# Exploring a minibinder's interface with a bacterial sulfotransferase

The target is a bacterial sulfotransferase: MNYLFICGTARSGTTAMWRLVTADERLVIGLERYSKHSSHHALTTDLFTPERFLELRAGDTFYPNLCEFDPYYEKVGALLAHAEYVGDKIPKLFNFLDTLFANIPTAKVIFMLRNIIDVATSFESRANSIQDKSWPETRKTQAAIKEWRNSLLMLKKYHHDDRVFPVIYEEFFAANSSIEPLYQFLGLEPTQAAHLAHQTLLAQNLQLEIKRRKRELSVEGVQQICETAPFALYREVLRTIRAK

The starting minibinder is: MKIPKFLKENMEQLKKPFIELLYFYMYGDFTEEEEKIFDEIIKFFFKSLKELLKLEKDYKKRQKKKKE

The two are predicted to dock like this:
Amino acid sequence: MNYLFICGTARSGTTAMWRLVTADERLVIGLERYSKHSSHHALTTDLFTPERFLELRAGDTFYPNLCEFDPYYEKVGALLAHAEYVGDKIPKLFNFLDTLFANIPTAKVIFMLRNIIDVATSFESRANSIQDKSWPETRKTQAAIKEWRNSLLMLKKYHHDDRVFPVIYEEFFAANSSIEPLYQFLGLEPTQAAHLAHQTLLAQNLQLEIKRRKRELSVEGVQQICETAPFALYREVLRTIRAK
Amino acid sequence: MKIPKFLKENMEQLKKPFIELLYFYMYGDFTEEEEKIFDEIIKFFFKSLKELLKLEKDYKKRQKKKKE
């Protein structure tokens, strides 16, 4: 059994990657199924047996509503018996990679990276939404910069580790991009479903980029990025990723 | 007050081209020399924005004192 995780700063495209990956029935990945276990350094292989994965417990996740997809879990149950990869999408897992690899030495990680402007804009939008009670109103641009810095430091730490596959969101979802490097990392051949899912996500991403160009980031957010964002670290990490 | 609105509108107008420069910087495949040039452009714009924010704060403080 192989283990696959998806992480990265919140709003860096981890859900889009989850949709791509789970379009392949050989890959059974939860949607923040074990976020509490991650935060307690307790992601272990026993969580991904069919019996355990299908039984939601109170201590498993901060997002129990995401785990209550009855049709998904019925499909997943049948898929788990024949899955090549099992795992979870947990954005904040990037903070806990040391303990993940201590607990599951063979785990593979897809690590999403996105530009700070889009990340911070999404943080501000979520924080300012009256209807979004799950996102703290204080989790804005400064929080985005802090999380982004920490994710960059972890990418720098693990950039030579072949268990970590860094993905630059803007390049992976660009019109001429390929899923072949991702599938080489997985040791799998891409299916027709995977190619179709990738093309669908490229089309959806184009529409989202049009919306993001509406300049939603506040003047205060721009100031905070200019004052404190680690652009030199970002450029170093990008050059490292692109050299591979 | 016209002055606070004017300052706010000008900061919003300055923000737009700066965000486009930041996107260009983030997406571009630049040499280290080119990146240094962009660092200076970003630094110059940031200093200008910071001075505009300080000007707004000082103006508001001065108008508030006149009303007292």

All structures and effects on binding described here come from computation, not from experiment.

## The helices facing target Val222 and Arg239

The first trial makes Phe38Ile in helix 2 of the starting binder, and predicted affinity is essentially unchanged. Neither side chain keeps a lasting contact with the target, which probably explains the tolerance. The starting design remains the reference, meaning the best design so far, on which each trial is built and against which it is judged.

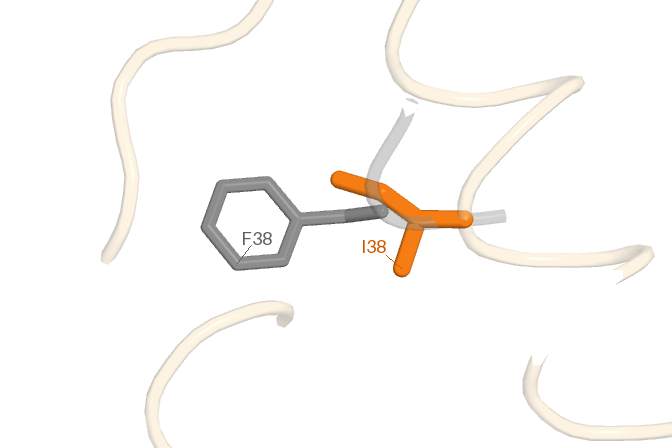
Binder mutation Phe38Ile, with the old side chain gray and the new one orange; target residues, blue in close-ups, are too distant to appear here. Dashes in these pictures mark polar contacts in a single prediction; the discussion ignores those that don't recur across predictions.

Ile19Val, in binder helix 1, is predicted to bind about as well as the reference. Isoleucine rests against target Val222, whereas the shorter valine meets target Ile117. One hydrophobic contact seems to substitute for another, and Ile19 stays.

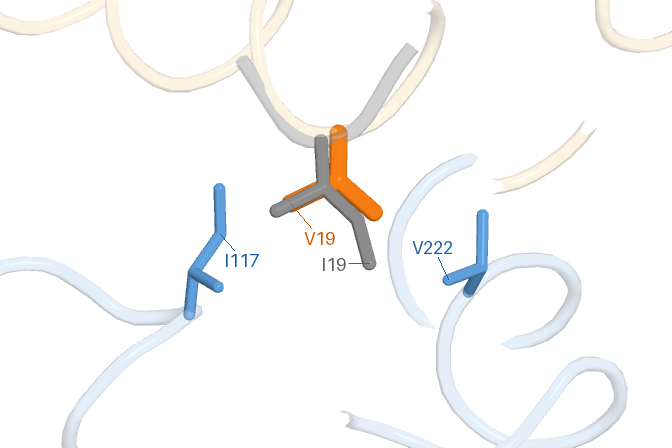
Binder mutation Ile19Val with target Ile117 and Val222.

The next trial combines Ile19Phe/Glu56Asn, one mutation in each binder helix, and is predicted to destabilize the complex. In the reference, Ile19 touches target Val222, while Glu56 has no regular partner on the target. The variant cannot be placed reliably, so its contacts offer no explanation and neither mutation can be singled out. Both are dropped.

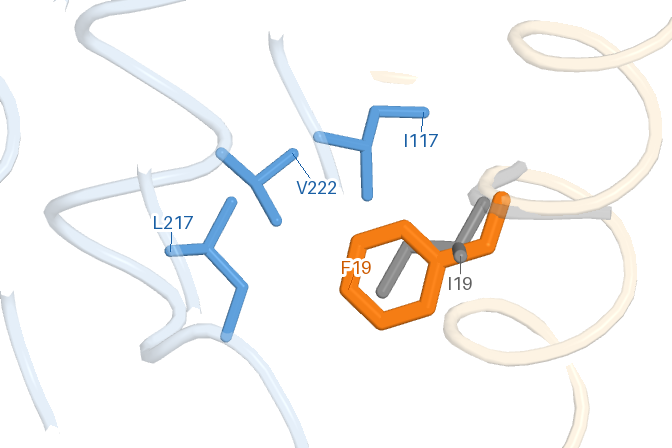
Binder mutation Ile19Phe among target Ile117, Leu217 and Val222.

With Glu32Asp in binder helix 2, predicted binding holds steady. The glutamate only grazes target Arg239, and aspartate, with the same charge but less reach, makes no persistent contact. There was apparently little to lose, and the reference is unchanged.

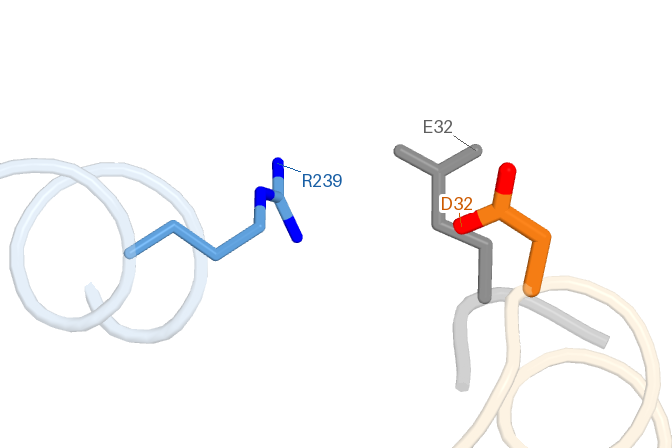
Binder mutation Glu32Asp near target Arg239.

## Along the target helix from Val219 to Glu227

Phe18Ile, in binder helix 1, is predicted to bind more tightly. The phenylalanine lies against target Val222 and Cys226, while isoleucine reaches only Val222. Elsewhere, binder Leu22 gains contact with target Phe231, and binder Tyr23 forms a hydrogen bond to target Arg212. A smaller hydrophobic side chain may let its neighbours settle against the target, even as it touches less itself. This variant becomes the reference.

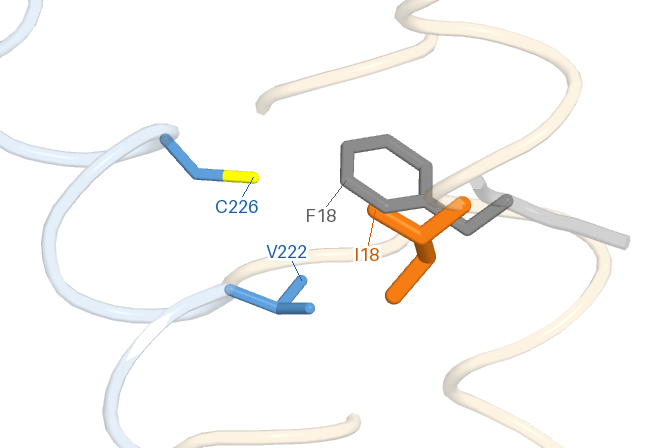
Binder mutation Phe18Ile beside target Val222 and Cys226.

Leu49Val, in binder helix 2, leaves predicted affinity about where it was. Valine gives up the leucine's contacts with target Val219 and Val222, but binder Glu12 now meets Val219 and binder Phe46 meets Val222. That rearrangement may offset the lost packing. Leu49 is retained.

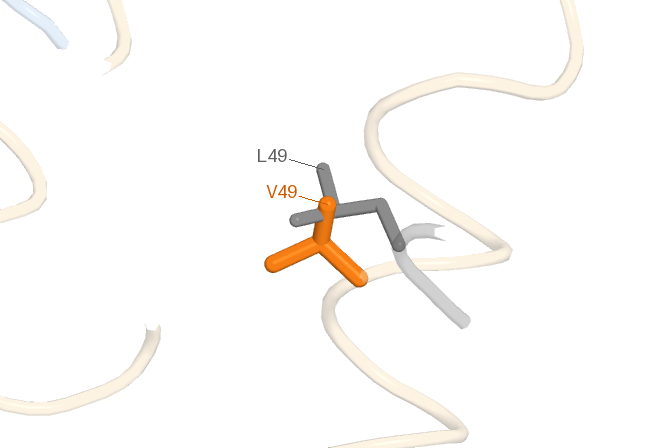
Binder mutation Leu49Val, with the old binder superimposed on the new pose and no target residue near enough to draw.

The helix 2 pair Phe46Ile/Leu49Phe is predicted to bind neither better nor worse. Binder residue 46 keeps target Cys226 and Glu227 but releases Gln223, which the new Phe49 picks up alongside Val219 and Val222. Binder Lys50 gains a salt bridge to target Glu227, while binder Tyr23 loses its bond to target Arg212. Shrinking one side chain and enlarging its neighbour may roughly cancel out, and neither mutation is kept.

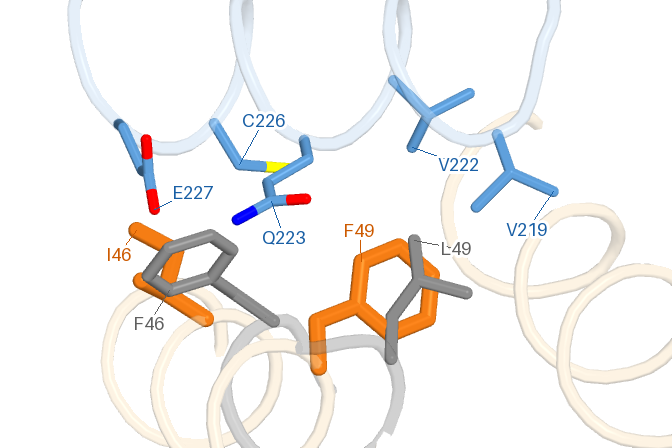
Binder mutations Phe46Ile/Leu49Phe with target Val219, Val222, Gln223, Cys226 and Glu227.

## Helix 1 at the target's Leu217 loop and Phe231

Lys15Phe/Tyr25Asp, both in binder helix 1, is predicted to bind far more weakly. In the reference, Lys15 forms a salt bridge with target Glu216, hydrogen-bonds to the backbone of target Leu217, and lies along Val219 and Val222. Binder Tyr25 rests on target Phe231 and Arg235.

Phenylalanine cannot reproduce the lysine's polar interactions, and aspartate lacks the tyrosine's broad packing surface. Either change could be costly, but the variant's position on the target is too uncertain to tell which contacts survive. The pair is discarded.

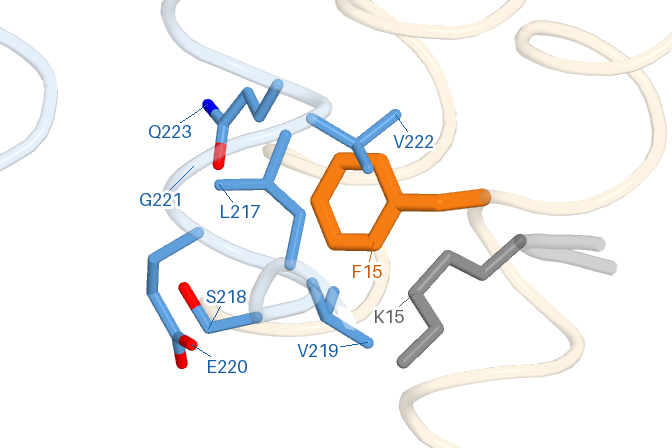
Binder mutation Lys15Phe, with the variant superimposed on the earlier design's pose, beside target residues Leu217 through Gln223.

For the single binder mutation Lys15Asn, predicted affinity is lower. Asparagine preserves the hydrogen bond to the target's Leu217 backbone and the contact with Val219, but loses the Glu216 salt bridge and the Val222 contact. This suggests that a hydrogen bond alone is not enough here, and that lysine's charge, its long hydrocarbon stem or both contribute. Lys15 stays.

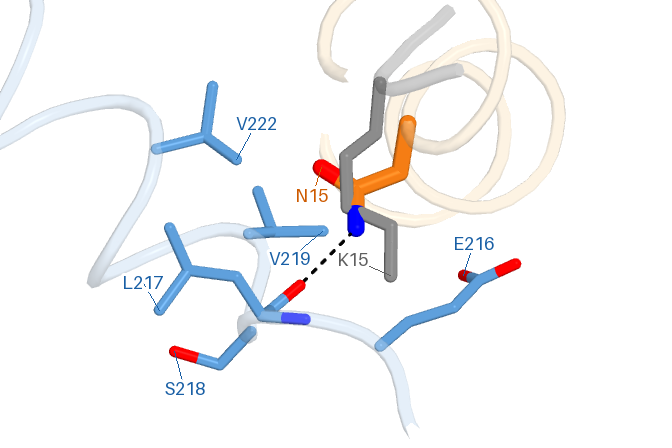
Binder mutation Lys15Asn with target Glu216, Leu217, Ser218, Val219 and Val222.

Tyr25Trp, further along the same binder helix, is predicted to bind worse. Tryptophan still lies against target Phe231 and Arg235, and its backbone hydrogen-bonds to Arg235, while neighbouring binder Met26 loses touch with target Ile116. The larger ring may disturb nearby packing, though the contacts do not clearly account for the result. The reference keeps Tyr25.

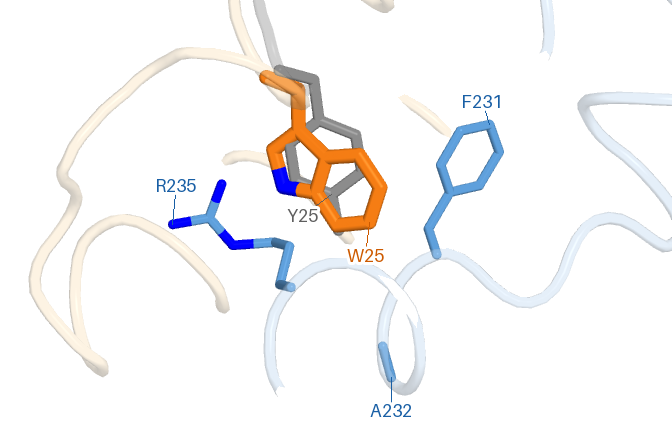
Binder mutation Tyr25Trp against target Phe231, Ala232 and Arg235.

## Around target Glu227, Asn115 and Ile117

Phe46Tyr, in binder helix 2, is predicted to stabilize the complex. The ring keeps its contacts with target Gln223, Cys226 and Glu227, and the residue now hydrogen-bonds to Glu227. A polar interaction plausibly suits this partly polar surface, although other contacts shift too, including a new one between binder Leu53 and target Glu220. Tyr46 joins Ile18 in the reference.

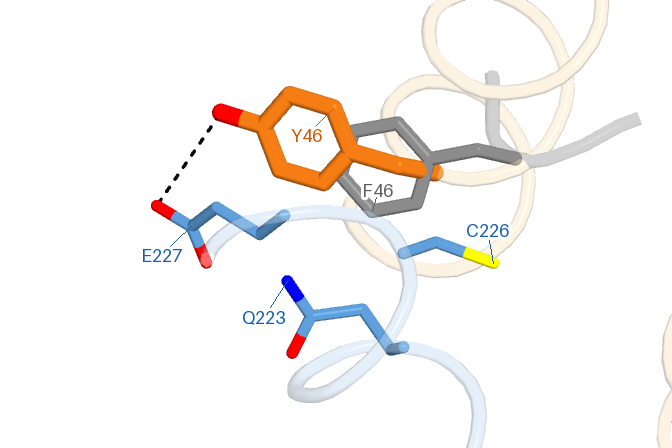
Binder mutation Phe46Tyr with target Gln223, Cys226 and Glu227.

In binder helix 1, Tyr23Met makes no appreciable difference to predicted binding. Methionine loses the tyrosine's hydrogen bond to target Asp118, keeps contact with Ile117 and adds Asn115. The hydrogen bond therefore looks replaceable, at least when packing is maintained. The mutation is not carried forward.

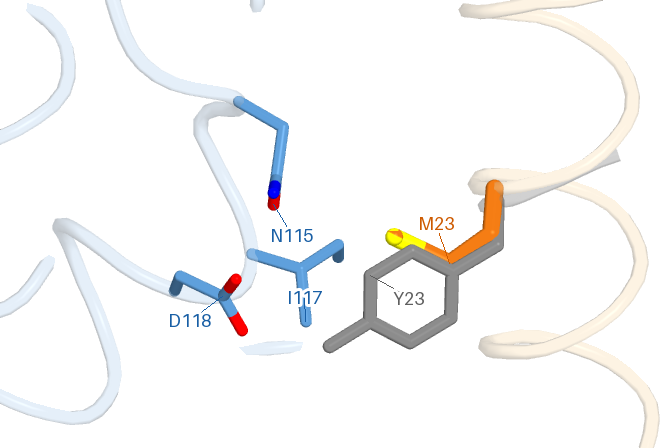
Binder mutation Tyr23Met near target Asn115, Ile117 and Asp118.

A trial of Tyr27Phe/Phe38Ile, spanning both binder helices, gives higher predicted affinity. Tyr27 both touches and hydrogen-bonds to target Asn115 and Glu170, and phenylalanine keeps the packing without those bonds. Binder residue 38 still has no lasting target contact.

A hydroxyl must shed water to enter an interface, and its new hydrogen bonds may not repay that cost. Since Phe38Ile alone was neutral in the starting design, Tyr27Phe is the likelier contributor, but it has not been tested by itself. Both mutations enter the reference.

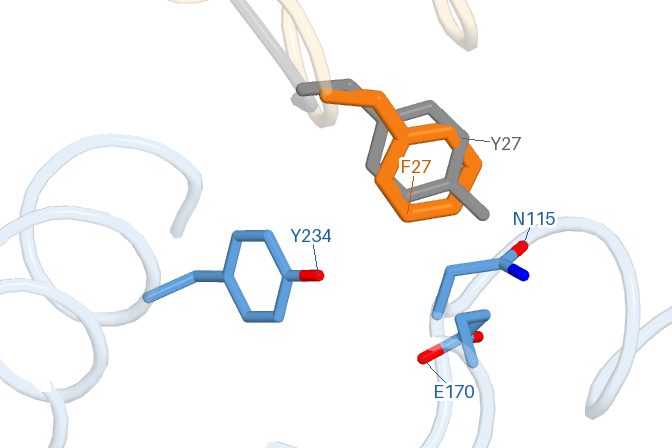
Binder mutation Tyr27Phe with target Asn115, Glu170 and Tyr234.

Tyr46Ala, in binder helix 2, is predicted to bind more tightly. Alanine loses the hydrogen bond to target Glu227 but still touches Cys226 and Glu227, and its backbone now hydrogen-bonds to Gln223. Binder Leu22 and Ile42 regain contact with target Cys226, and binder Leu49 shifts from target Val219 to Val222.

Removing the ring may allow the helices to sit more snugly. Tyrosine and alanine each bring a hydrogen bond to this target helix by a different route, and aromatic bulk appears unnecessary. The Ala46 variant becomes the reference.

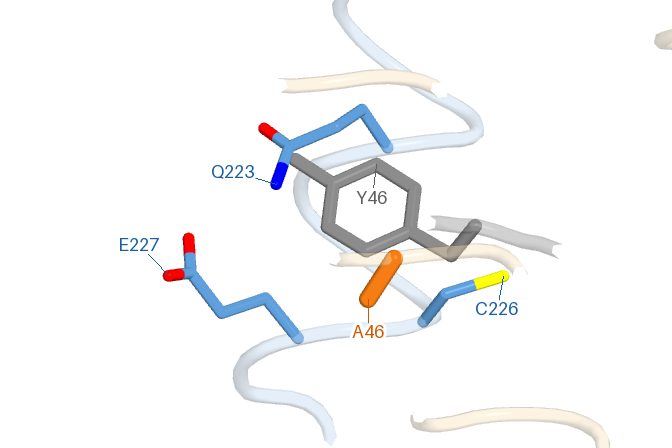
Binder mutation Tyr46Ala, with the old binder superimposed on the new pose, beside target Gln223, Cys226 and Glu227.

Ile19Phe, now made alone in binder helix 1, is predicted to bind about as well as the reference. Phenylalanine keeps the isoleucine's contacts with target Ile117 and Val222 and also reaches Leu217, while binder Met26 loses target Ile116. The site seems to accept a larger hydrophobic group without rewarding it. The earlier loss with Ile19Phe/Glu56Asn could thus reflect the second mutation, the combination or the different reference. Ile19 is kept.

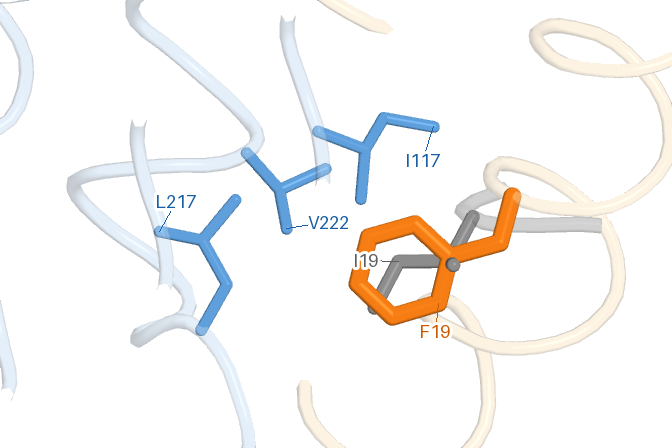
Binder mutation Ile19Phe beside target Ile117, Leu217 and Val222.

## The interface as a whole

The best design carries Phe18Ile/Tyr27Phe/Phe38Ile/Phe46Ala and is predicted to bind far better than the starting minibinder.

Its sequence is: MKIPKFLKENMEQLKKPIIELLYFYMFGDFTEEEEKIIDEIIKFFAKSLKELLKLEKDYKKRQKKKKE

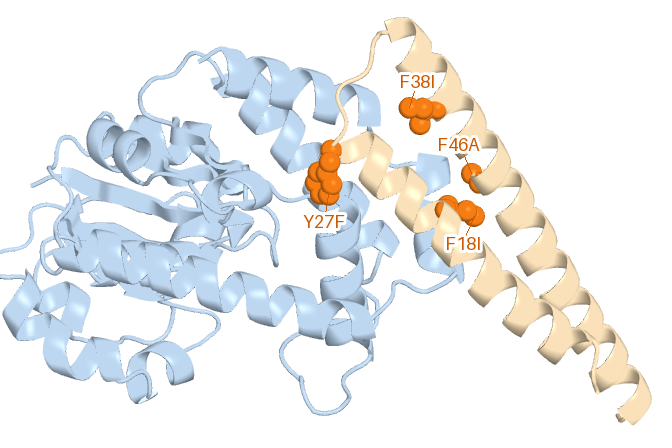
The final complex, with the target pale blue, the binder pale orange and the side chains that differ from the start shown as orange spheres.

The predictions favor a hydrophobic binder face over target Ile117, Val219, Val222, Cys226 and Phe231. Binder Ile18, Ile19, Leu22 and Met26 supply it from helix 1, and Ile42, Ala46, Leu49 and Leu53 from helix 2. Fit appears to matter more than size: isoleucine is preferred to phenylalanine at binder position 18, and alanine to tyrosine or phenylalanine at 46, while 19 tolerates several hydrophobic shapes.

Around that face, the predictions favor a long, positively charged side chain at binder position 15, where lysine reaches target Glu216 and the Leu217 backbone. They also favor tyrosine at 25, against target Phe231 and Arg235, and probably phenylalanine at 27, against target Asn115 and Glu170. Binder position 23 accepts tyrosine or methionine. Modelled salt bridges link binder Glu35 to target Arg235 and Arg239, and binder Lys50 to target Glu227, though no trial tests them directly.

The predictions argue against asparagine at binder position 15, tryptophan at 25, the Ile19Phe/Glu56Asn pair and, above all, Lys15Phe/Tyr25Asp. They also discourage keeping a side chain merely for its hydrogen bond, since designs that give up those bonds at binder positions 23, 27 or 46 while still packing against the target are predicted to bind as well or better.